Client: The target is the PEP-CTERM sorting domain-containing protein from Phycisphaerales, and the binder is a 63-residue minibinder.
Target sequence: MTSTVSRLTFVSLVAFAGSAHADDLTPPPWRFNPGTTVQHWDFSSGPTGVTPDALPLNNPYGTPLLQPSTTSTWFPTFAGANDVWEITTGDLQFEVPNTGVQQHQKELWLQVTYYDATGAGFGPNYSVAGTTGVFTQIGAPQQTFLPNGWVHELTKWNVASCPSLERITIFGGIAGAATVIDQVVIDTQCMPIPAPGATALLGLGGLVALRRKR
Starting binder: MSERERLKEELRRLYEENGVPEAEFEEYVRFALGDPAFTDELLVEYAENKVAYLKEKYRKERR

Modelled complex:
């Protein structure tokens, strides 16, 4: 009984290591907690595939959808990658169903692997919005440079509400440069906003600390 | 005629045959076929993929 559980754990570790591909390089630590979603497109379903086609995938609130623009083009191979979307004059729009809990806020992690002919990390543009607000980016993008001119980029986003639907649009970057997308991972976490008293205590603590240091 | 110019003309014909506006083609040329950052090998791969996709897409849409 106990030995069987240990062996399953080792098998899971090996399988996890084998599935640790370049696509999902920076997973959030809260993935799979209650109130979270994760969806992944590696575009292996081809030019007509609209639902997530790769792991990780967990969304209990509905089916995430991809809508490429009419000027976006699917390539079977490019620059050593398989199954990519060329969006130089187009876009990819993703819709992510979600929980929509009142008095909550939402954090969204967007991982995108894109081709950058310049080698300088010039990537696509992003629009991240929900039914009840527009997300604000948290900090700078986190970039990992990959072989053959590919860049993995993490951006993090927040909104002071918990929308029941998010729309993420990835669209062409710097004018005069081609934009090609290899994969997309979207994670979301809906979490409570601190109670007003807790917020007041945090604010008073910050003011006291500043006064002491001055 | 260079390889790049030949592929540009092929894509132009494909766009015209499928009723795609000339302005859309000219924007593509500016970004994709005219980008000097691409190596010749990558530009050919890019252009061949684009032509193949558009030929198949517009073949289906005409049905």
């Amino acid at each position: 009984m106990t030995s069987t559980v240990s062996r399953l754990t080792f098998v899971s570790l090996v399988a996890f290591a084998g599935s640790a591909h370049a696509d999902d390089l920076t997973p959030p630590p809260w993935r799979f907690n209650p109130g979270t979603t994760v969806q992944h497109w590696d575009f292996s379903s081809g030019p007509t595939g609209v639902t997530p086609d790769a792991l990780p995938l967990n969304n209990p609130y509905g089916t995430p959808l991809l809508q490429p623009s009419t000027t976006s083009t699917w390539f079977p191979t490019f620059a050593g990658a398989n199954d990519v979307w060329e969006i130089t004059t187009g876009d990819l729009q993703f819709e992510v169903p979600n929980t929509g809990v009142q008095q909550h806020q939402k954090e969204l992690w967007l991982q995108v692997t894109y081709y950058d002919a310049t080698g300088a990390g010039f990537g696509p543009n992003y629009s991240v919005a929900g039914t009840t607000g527009v997300f604000t980016q948290i900090g700078a993008p986190q970039q990992t440079f990959l072989p053959n001119g590919w860049v993995h980029e993490l951006t993090k986003w927040n909104v002071a509400s918990c929308p029941s639907l998010e729309r993420i649009t990835i669209f062409g970057g710097i004018a005069g440069a081609a934009t090609v997308i290899d994969q997309v991972v979207i994670d979301t976490q809906c979490m409570p906003i601190p109670a007003p008293g807790a917020t007041a205590l945090l604010g008073l603590g910050g003011l006291v600390a500043l006064r002491r240091k001055r | 005629m260079s390889e790049r110019e030949r592929l540009k003309e092929e894509l132009r014909r494909l766009y015209e045959e499928n009723g795609v506006p000339e302005a859309e083609f000219e924007e593509y040329v500016r970004f994709a076929l005219g980008d000097p950052a691409f190596t010749d090998e990558l530009l050919v791969e890019y252009a061949e993929n684009k032509v193949a996709y558009l030929k198949e897409k517009y073949r289906k849409e005409r049905r």
All structures and rankings discussed here come from computation, not from measurement, so whether any design really binds is unknown. The first trial makes one mutation in the binder's helix 3, Y53L. How does it fare?

Consultant: It ranks far lower than the starting design, which remains the best design so far. Y53 lies against the target's T73 and W74, whereas the model with L53 has no reliable placement on the target. Leucine is also greasy, so the contacts alone don't explain so large a drop.

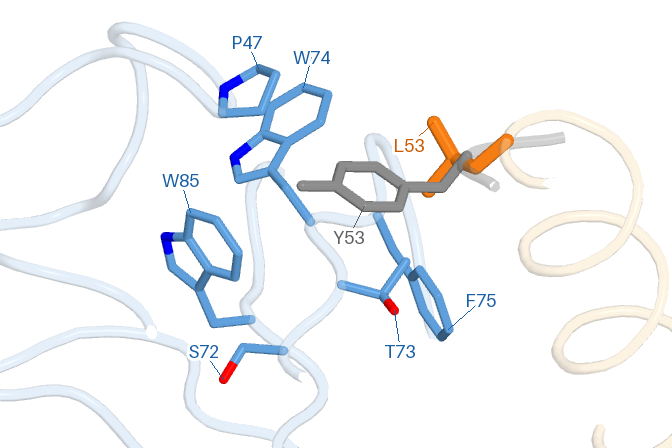
Close-up of Y53L, with the old side chain in gray, the new one in orange and the target's residues, including T73 and W74, in blue. Only one of the repeated predictions is pictured each time, with dashes for its possible hydrogen bonds; the text follows the consensus of the predictions, so the two can differ.

Client: The next trial combines A37P in a loop with Y46F and Y53F in helix 3. What happens?

Consultant: Predicted affinity falls sharply, and the starting design stays in place. Before the change, A37 touches the target's A117, Y53 touches T73 and W74, and Y46 sits against F75, F78, E86 and A178 while hydrogen-bonding to E86 and T88. None of this can be modelled with confidence afterwards. Phenylalanine has no hydroxyl, so F46 cannot make those hydrogen bonds, which may contribute. The trial doesn't separate the three mutations.

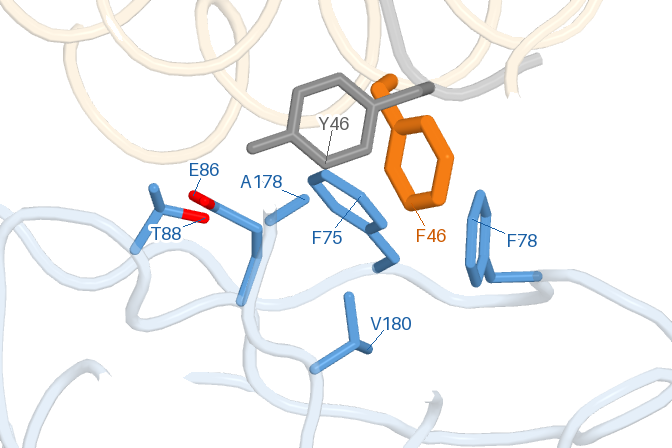
Close-up of Y46F laid onto the earlier design's pose, near the target's F75, F78, E86 and T88.

Client: Y53E puts a charge at position 53, with nothing else altered. Does it help?

Consultant: No, it underperforms the starting design by a wide margin in silico, and is not carried forward. The tyrosine's contacts with the target's T73 and W74 give way to a pose too uncertain to read. A likely reason is that a charged glutamate is a poor partner for the tryptophan's aromatic surface.

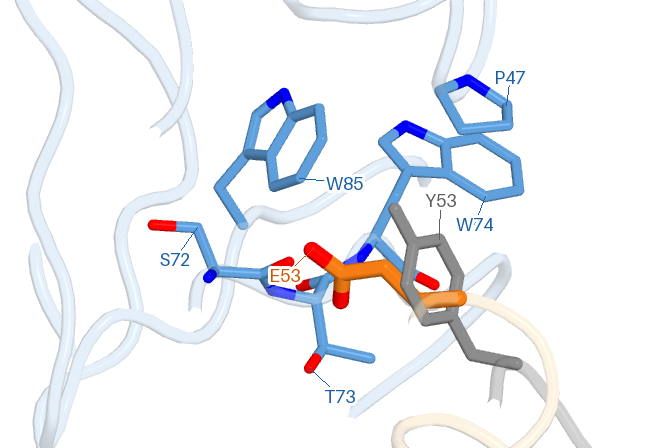
Close-up of Y53E laid onto the earlier design's pose, near the target's T73 and W74.

Client: Now three helix 3 mutations together: Y46R + K50L + Y53I. The result?

Consultant: This set ranks far lower, so the start is still the best design so far. K50 normally forms a salt bridge with the target's E86, hydrogen-bonds to T73 and lies along T73 and F75. Y46 also meets E86, and Y53 meets T73 and W74. The variant's placement is unreliable. Uncharged leucine cannot form the salt bridge, which probably hurts, though the blame can't be divided among the three.

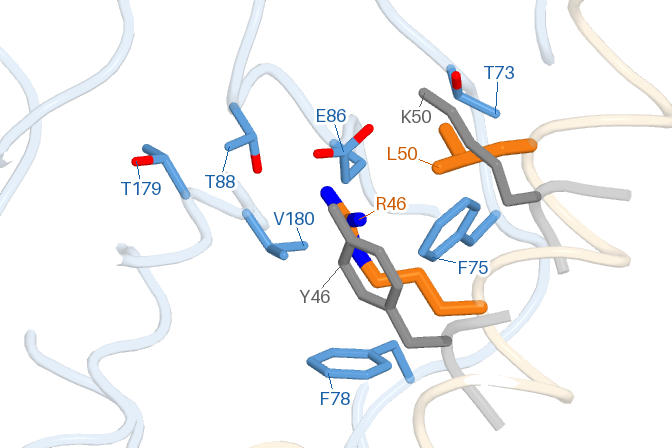
Close-up of Y46R and K50L laid onto the earlier design's pose, near the target's T73, F75, F78 and E86.

Client: And E45M + Y46F + K50E, also in helix 3?

Consultant: A large loss of affinity is expected, and the start is kept. E45 touches the target's F78 and its side chain hydrogen-bonds to the backbone of A79; Y46 and K50 both engage E86. The new model settles on no dependable arrangement. K50E swaps a positive charge for a negative one facing E86, so repulsion is a plausible factor, but the other two mutations may matter as well.

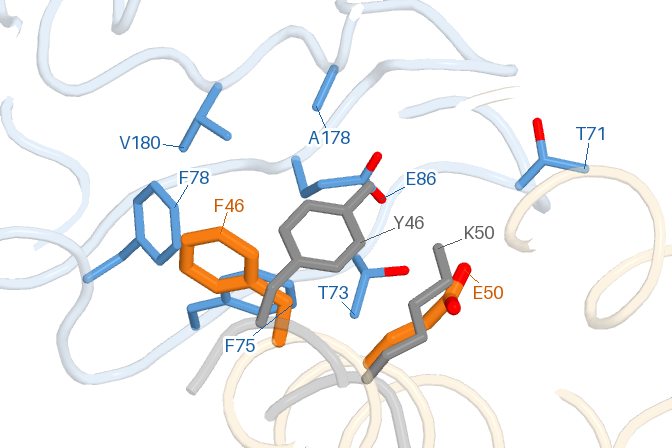
Close-up of Y46F and K50E laid onto the earlier design's pose, near the target's T73, F75, F78 and E86.

Client: What about A37S + N49D + Y53E, one loop change and two in helix 3?

Consultant: It ranks far below the starting design, which stays the reference. N49 rests on the target's F75, and its side chain hydrogen-bonds to the backbone of T77; A37 touches A117, and Y53 touches T73 and W74. Those contacts can't be traced with confidence in the variant. Y53E does badly alone, so it may account for much of this. The effects of A37S and N49D remain unknown.

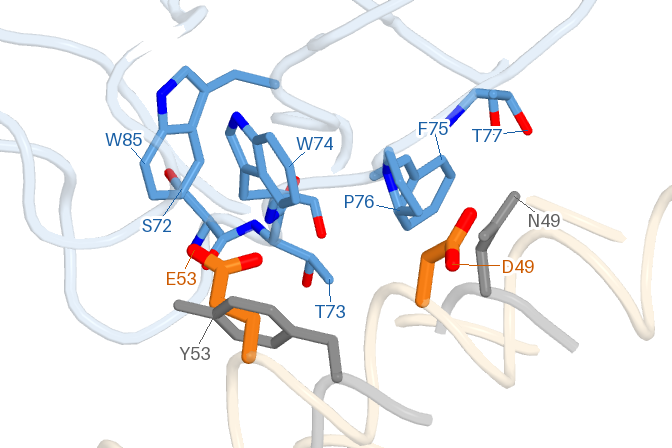
Close-up of Y53E and N49D laid onto the earlier design's pose, near the target's T73, W74, F75 and T77.

Client: Turning to helix 2 and the loop after it, how does E27D + Y28K + F38L do?

Consultant: Far worse than the best design so far, in silico, so the start holds. F38, in the loop, nestles among the target's F78, Y115, A117 and A178; E27 touches T89, and Y28 only grazes it. The altered binder has no trustworthy pose. Leucine lacks the aromatic ring that F38 offers to F78 and Y115, which may matter, but the three mutations aren't tested apart.

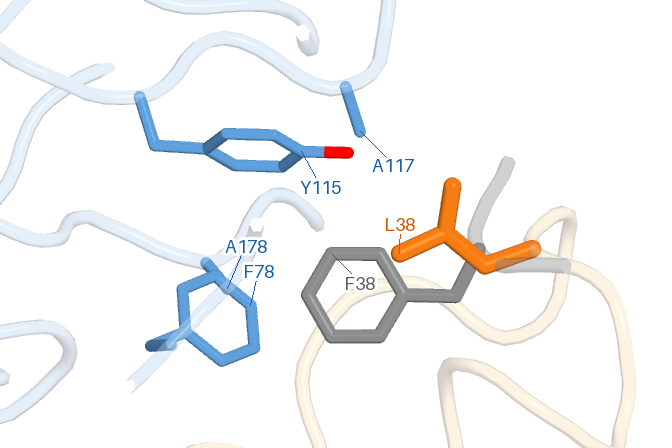
Close-up of F38L laid onto the earlier design's pose, near the target's F78, Y115, A117 and A178.

Client: The next pair is D35N in a loop and R63Q at the binder's very end. Better or worse?

Consultant: Better: the pair outperforms the start in silico and becomes the best design so far. D35 makes only slight contact with the target's G176, A177 and A178, and N35 keeps just a light touch on G176. Position 63 has no steady contact before or after. Contacts this faint don't explain the gain, and neither mutation can claim it.

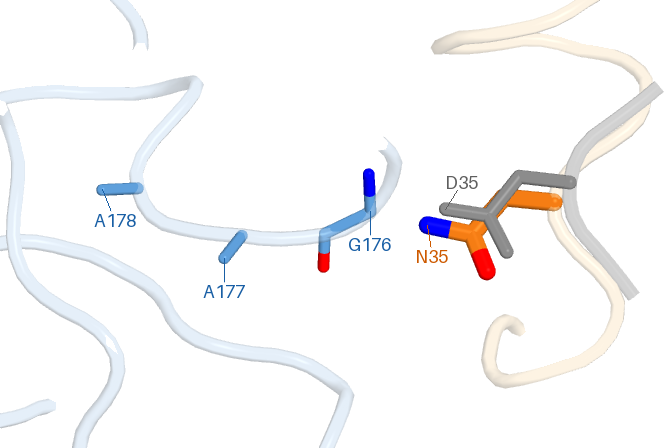
Close-up of D35N, near the target's G176, A177 and A178.

Client: On that new design, F38Y + N49V changes the loop and helix 3. What is predicted?

Consultant: Much lower affinity, so the D35N + R63Q design is retained. F38 here lies against the target's Y115, while N49 touches F75 and hydrogen-bonds through its side chain to the backbone of T77. The variant's pose is uncertain. Valine's side chain can't hydrogen-bond, so losing the T77 link is one possible cause, but this trial can't show which mutation does the harm.

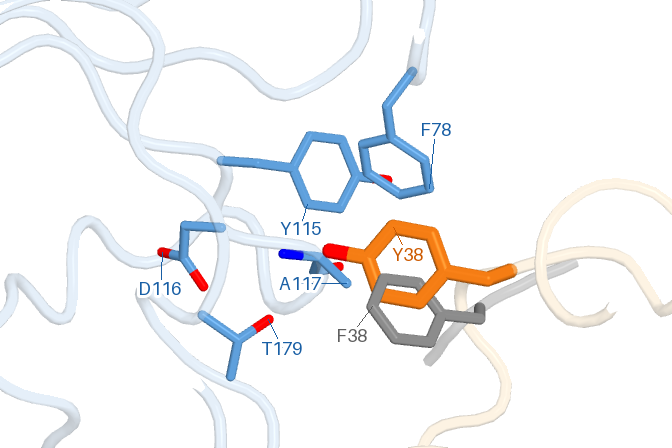
Close-up of F38Y laid onto the earlier design's pose, near the target's F78, Y115, A117 and T179.

Client: A32T is a single mutation in the loop after helix 2. Does it change anything?

Consultant: Yes, it ranks higher and is carried forward as the best design so far. A32 has no steady contact with the target, whereas T32 rests on T88. Threonine's larger side chain probably gives it the reach alanine lacks. As the only mutation here, it earns the credit for the predicted gain.

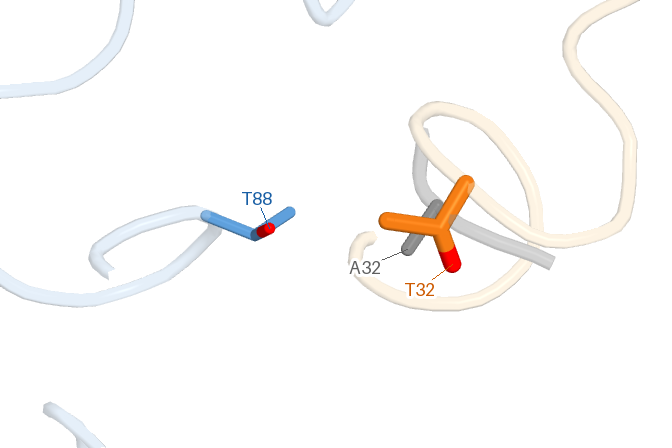
Close-up of A32T, near the target's T88.

Client: Next comes a triple: F31Y in helix 2, F38Y in the loop and Y53A in helix 3. How does it rank?

Consultant: Higher, and all three mutations are kept in the new best design. Y31 still touches the target's T88 and G176 and adds A175. Y38 holds on to Y115 and A117 and gains a hydrogen bond to T179, which its added hydroxyl makes possible. A53 keeps T73 but gives up W74. Elsewhere, the binder's Y28 picks up a hydrogen bond to E86 while Y46 loses its own. The gain belongs to the set, though F38Y is evidently tolerated in this context.

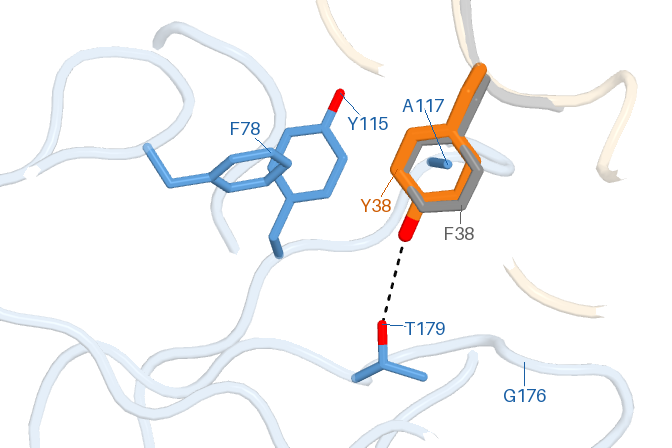
Close-up of F38Y, near the target's Y115, A117 and T179.

Client: Then A37K in the loop with K60W late in helix 3?

Consultant: This pair is expected to reduce affinity, plainly but not drastically, and is dropped. K37 still touches the target's A117, while W60 loses even the faint contact K60 has with T48. Y31 gains a backbone-to-backbone hydrogen bond with A178, and E27 gains one to T89, but Y28 loses its hydrogen bond to E86. That loss may outweigh the gains; which mutation causes it is unclear.

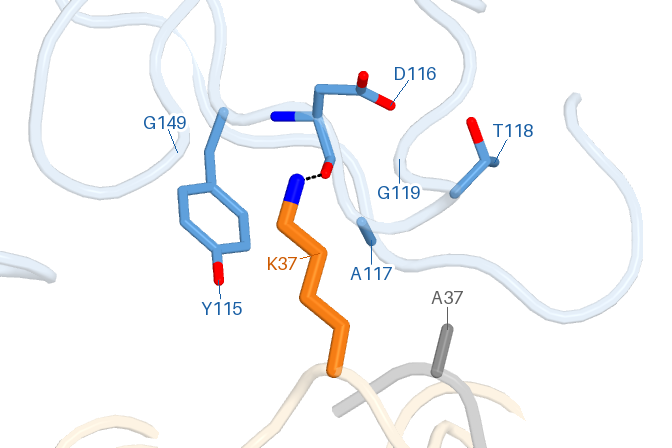
Close-up of A37K, near the target's A117 and T118.

Client: G34S + R59A alters two positions, one in the loop and one in helix 3. Any effect?

Consultant: Essentially none: it ranks level with the best design so far, which is left unchanged. Neither position has steady contact with the target, before or after, which fits the flat result. The binder's Y31 trades G176 for I174, and Y38 loses its hydrogen bond to T179, apparently without a net penalty.

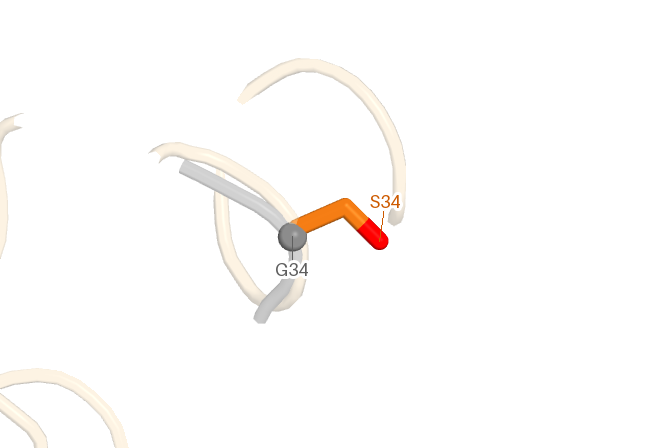
Close-up of G34S, where no target residue is close enough to be drawn.

Client: What does A37T do on its own?

Consultant: It ranks far lower, and A37 stays. The alanine's contact with the target's A117 shrinks to a slight touch with threonine. Y38 and Y46 both lose hydrogen bonds to T179, yet Y46 gains one to E86 and N35 gains one to the backbone of G176. With losses and gains so mixed, the contacts don't fully explain the size of the drop.

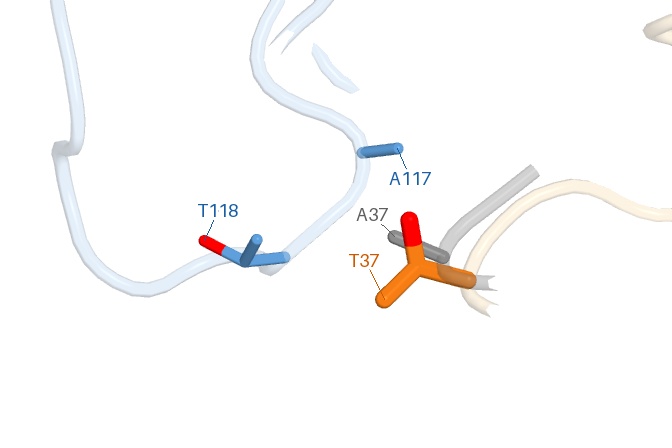
Close-up of A37T, near the target's A117 and T118.

Client: And L42I + E45N, both in helix 3?

Consultant: Predicted affinity drops heavily, so neither is adopted. I42 keeps the leucine's contacts with the target's F78, A79 and Y115. N45 still touches F78 but loses the hydrogen bond to the backbone of A79, perhaps because asparagine is shorter than glutamate. T32 and A37 also lose their contacts with T88 and A117. The evidence leans towards E45N as the problem, without isolating it.

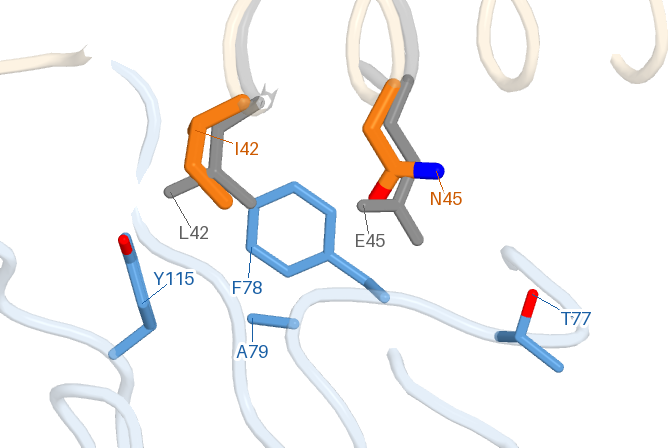
Close-up of L42I and E45N, near the target's F78, A79 and Y115.

Client: Y38V goes back to the loop with one mutation. What is the outcome?

Consultant: It underperforms by a large margin in silico, and Y38 is retained. Valine still touches the target's A117 but loses Y115 and the hydrogen bond to T179. Since G34S + R59A loses that same hydrogen bond at no apparent cost, the missing aromatic ring is the likelier culprit. Y28 also loses its hydrogen bond to E86.

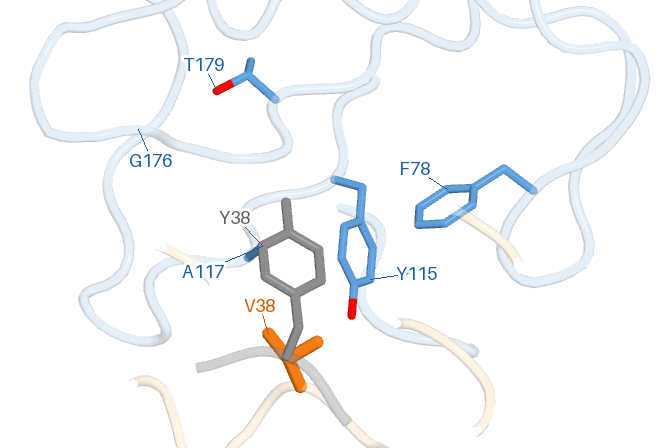
Close-up of Y38V, near the target's Y115, A117 and T179.

Client: Which design is best overall, then?

Consultant: The one carrying D35N + R63Q + A32T + F31Y + F38Y + Y53A. It ranks far higher than the start, and its interface is modelled with confidence.
Final binder: MSERERLKEELRRLYEENGVPEAEFEEYVRYTLGNPAYTDELLVEYAENKVAALKEKYRKERQ

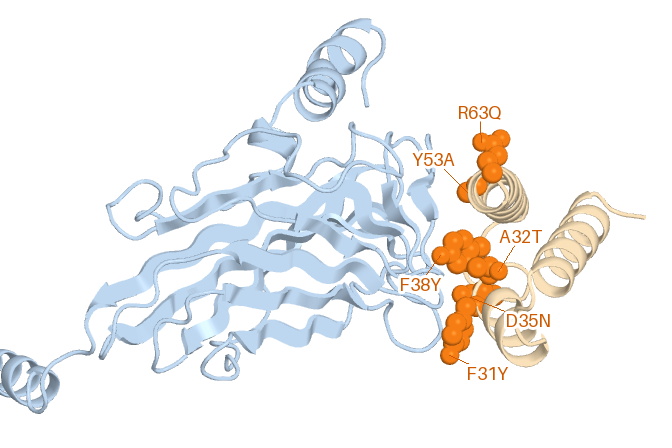
The whole final complex, with the target in pale blue, the binder in pale orange and the side chains that differ from the start as orange spheres.

Client: What does this target want from a binder?

Consultant: The predictions favor helix 3 as the core. Position 50 wants a positive charge for the target's E86, and position 46 a tyrosine, which offers both a ring and a hydroxyl. N49 and E45 suit the backbone of T77 and A79, and L42 suits the greasy patch around F78. Replacements at these positions fail only in combinations, so each one's own weight is uncertain.

In the loop, position 38 wants an aromatic residue, position 32 favors threonine against T88, and position 37 is best left as alanine. In helix 2, tyrosines at 28 and 31 fit the final interface, though neither is tested alone.

Position 53 is unsettled: leucine and glutamate each fail alone in the starting design, yet alanine sits in a successful set. The main things to avoid are a negative charge at 50 or 53, and the loss of the ring at 38.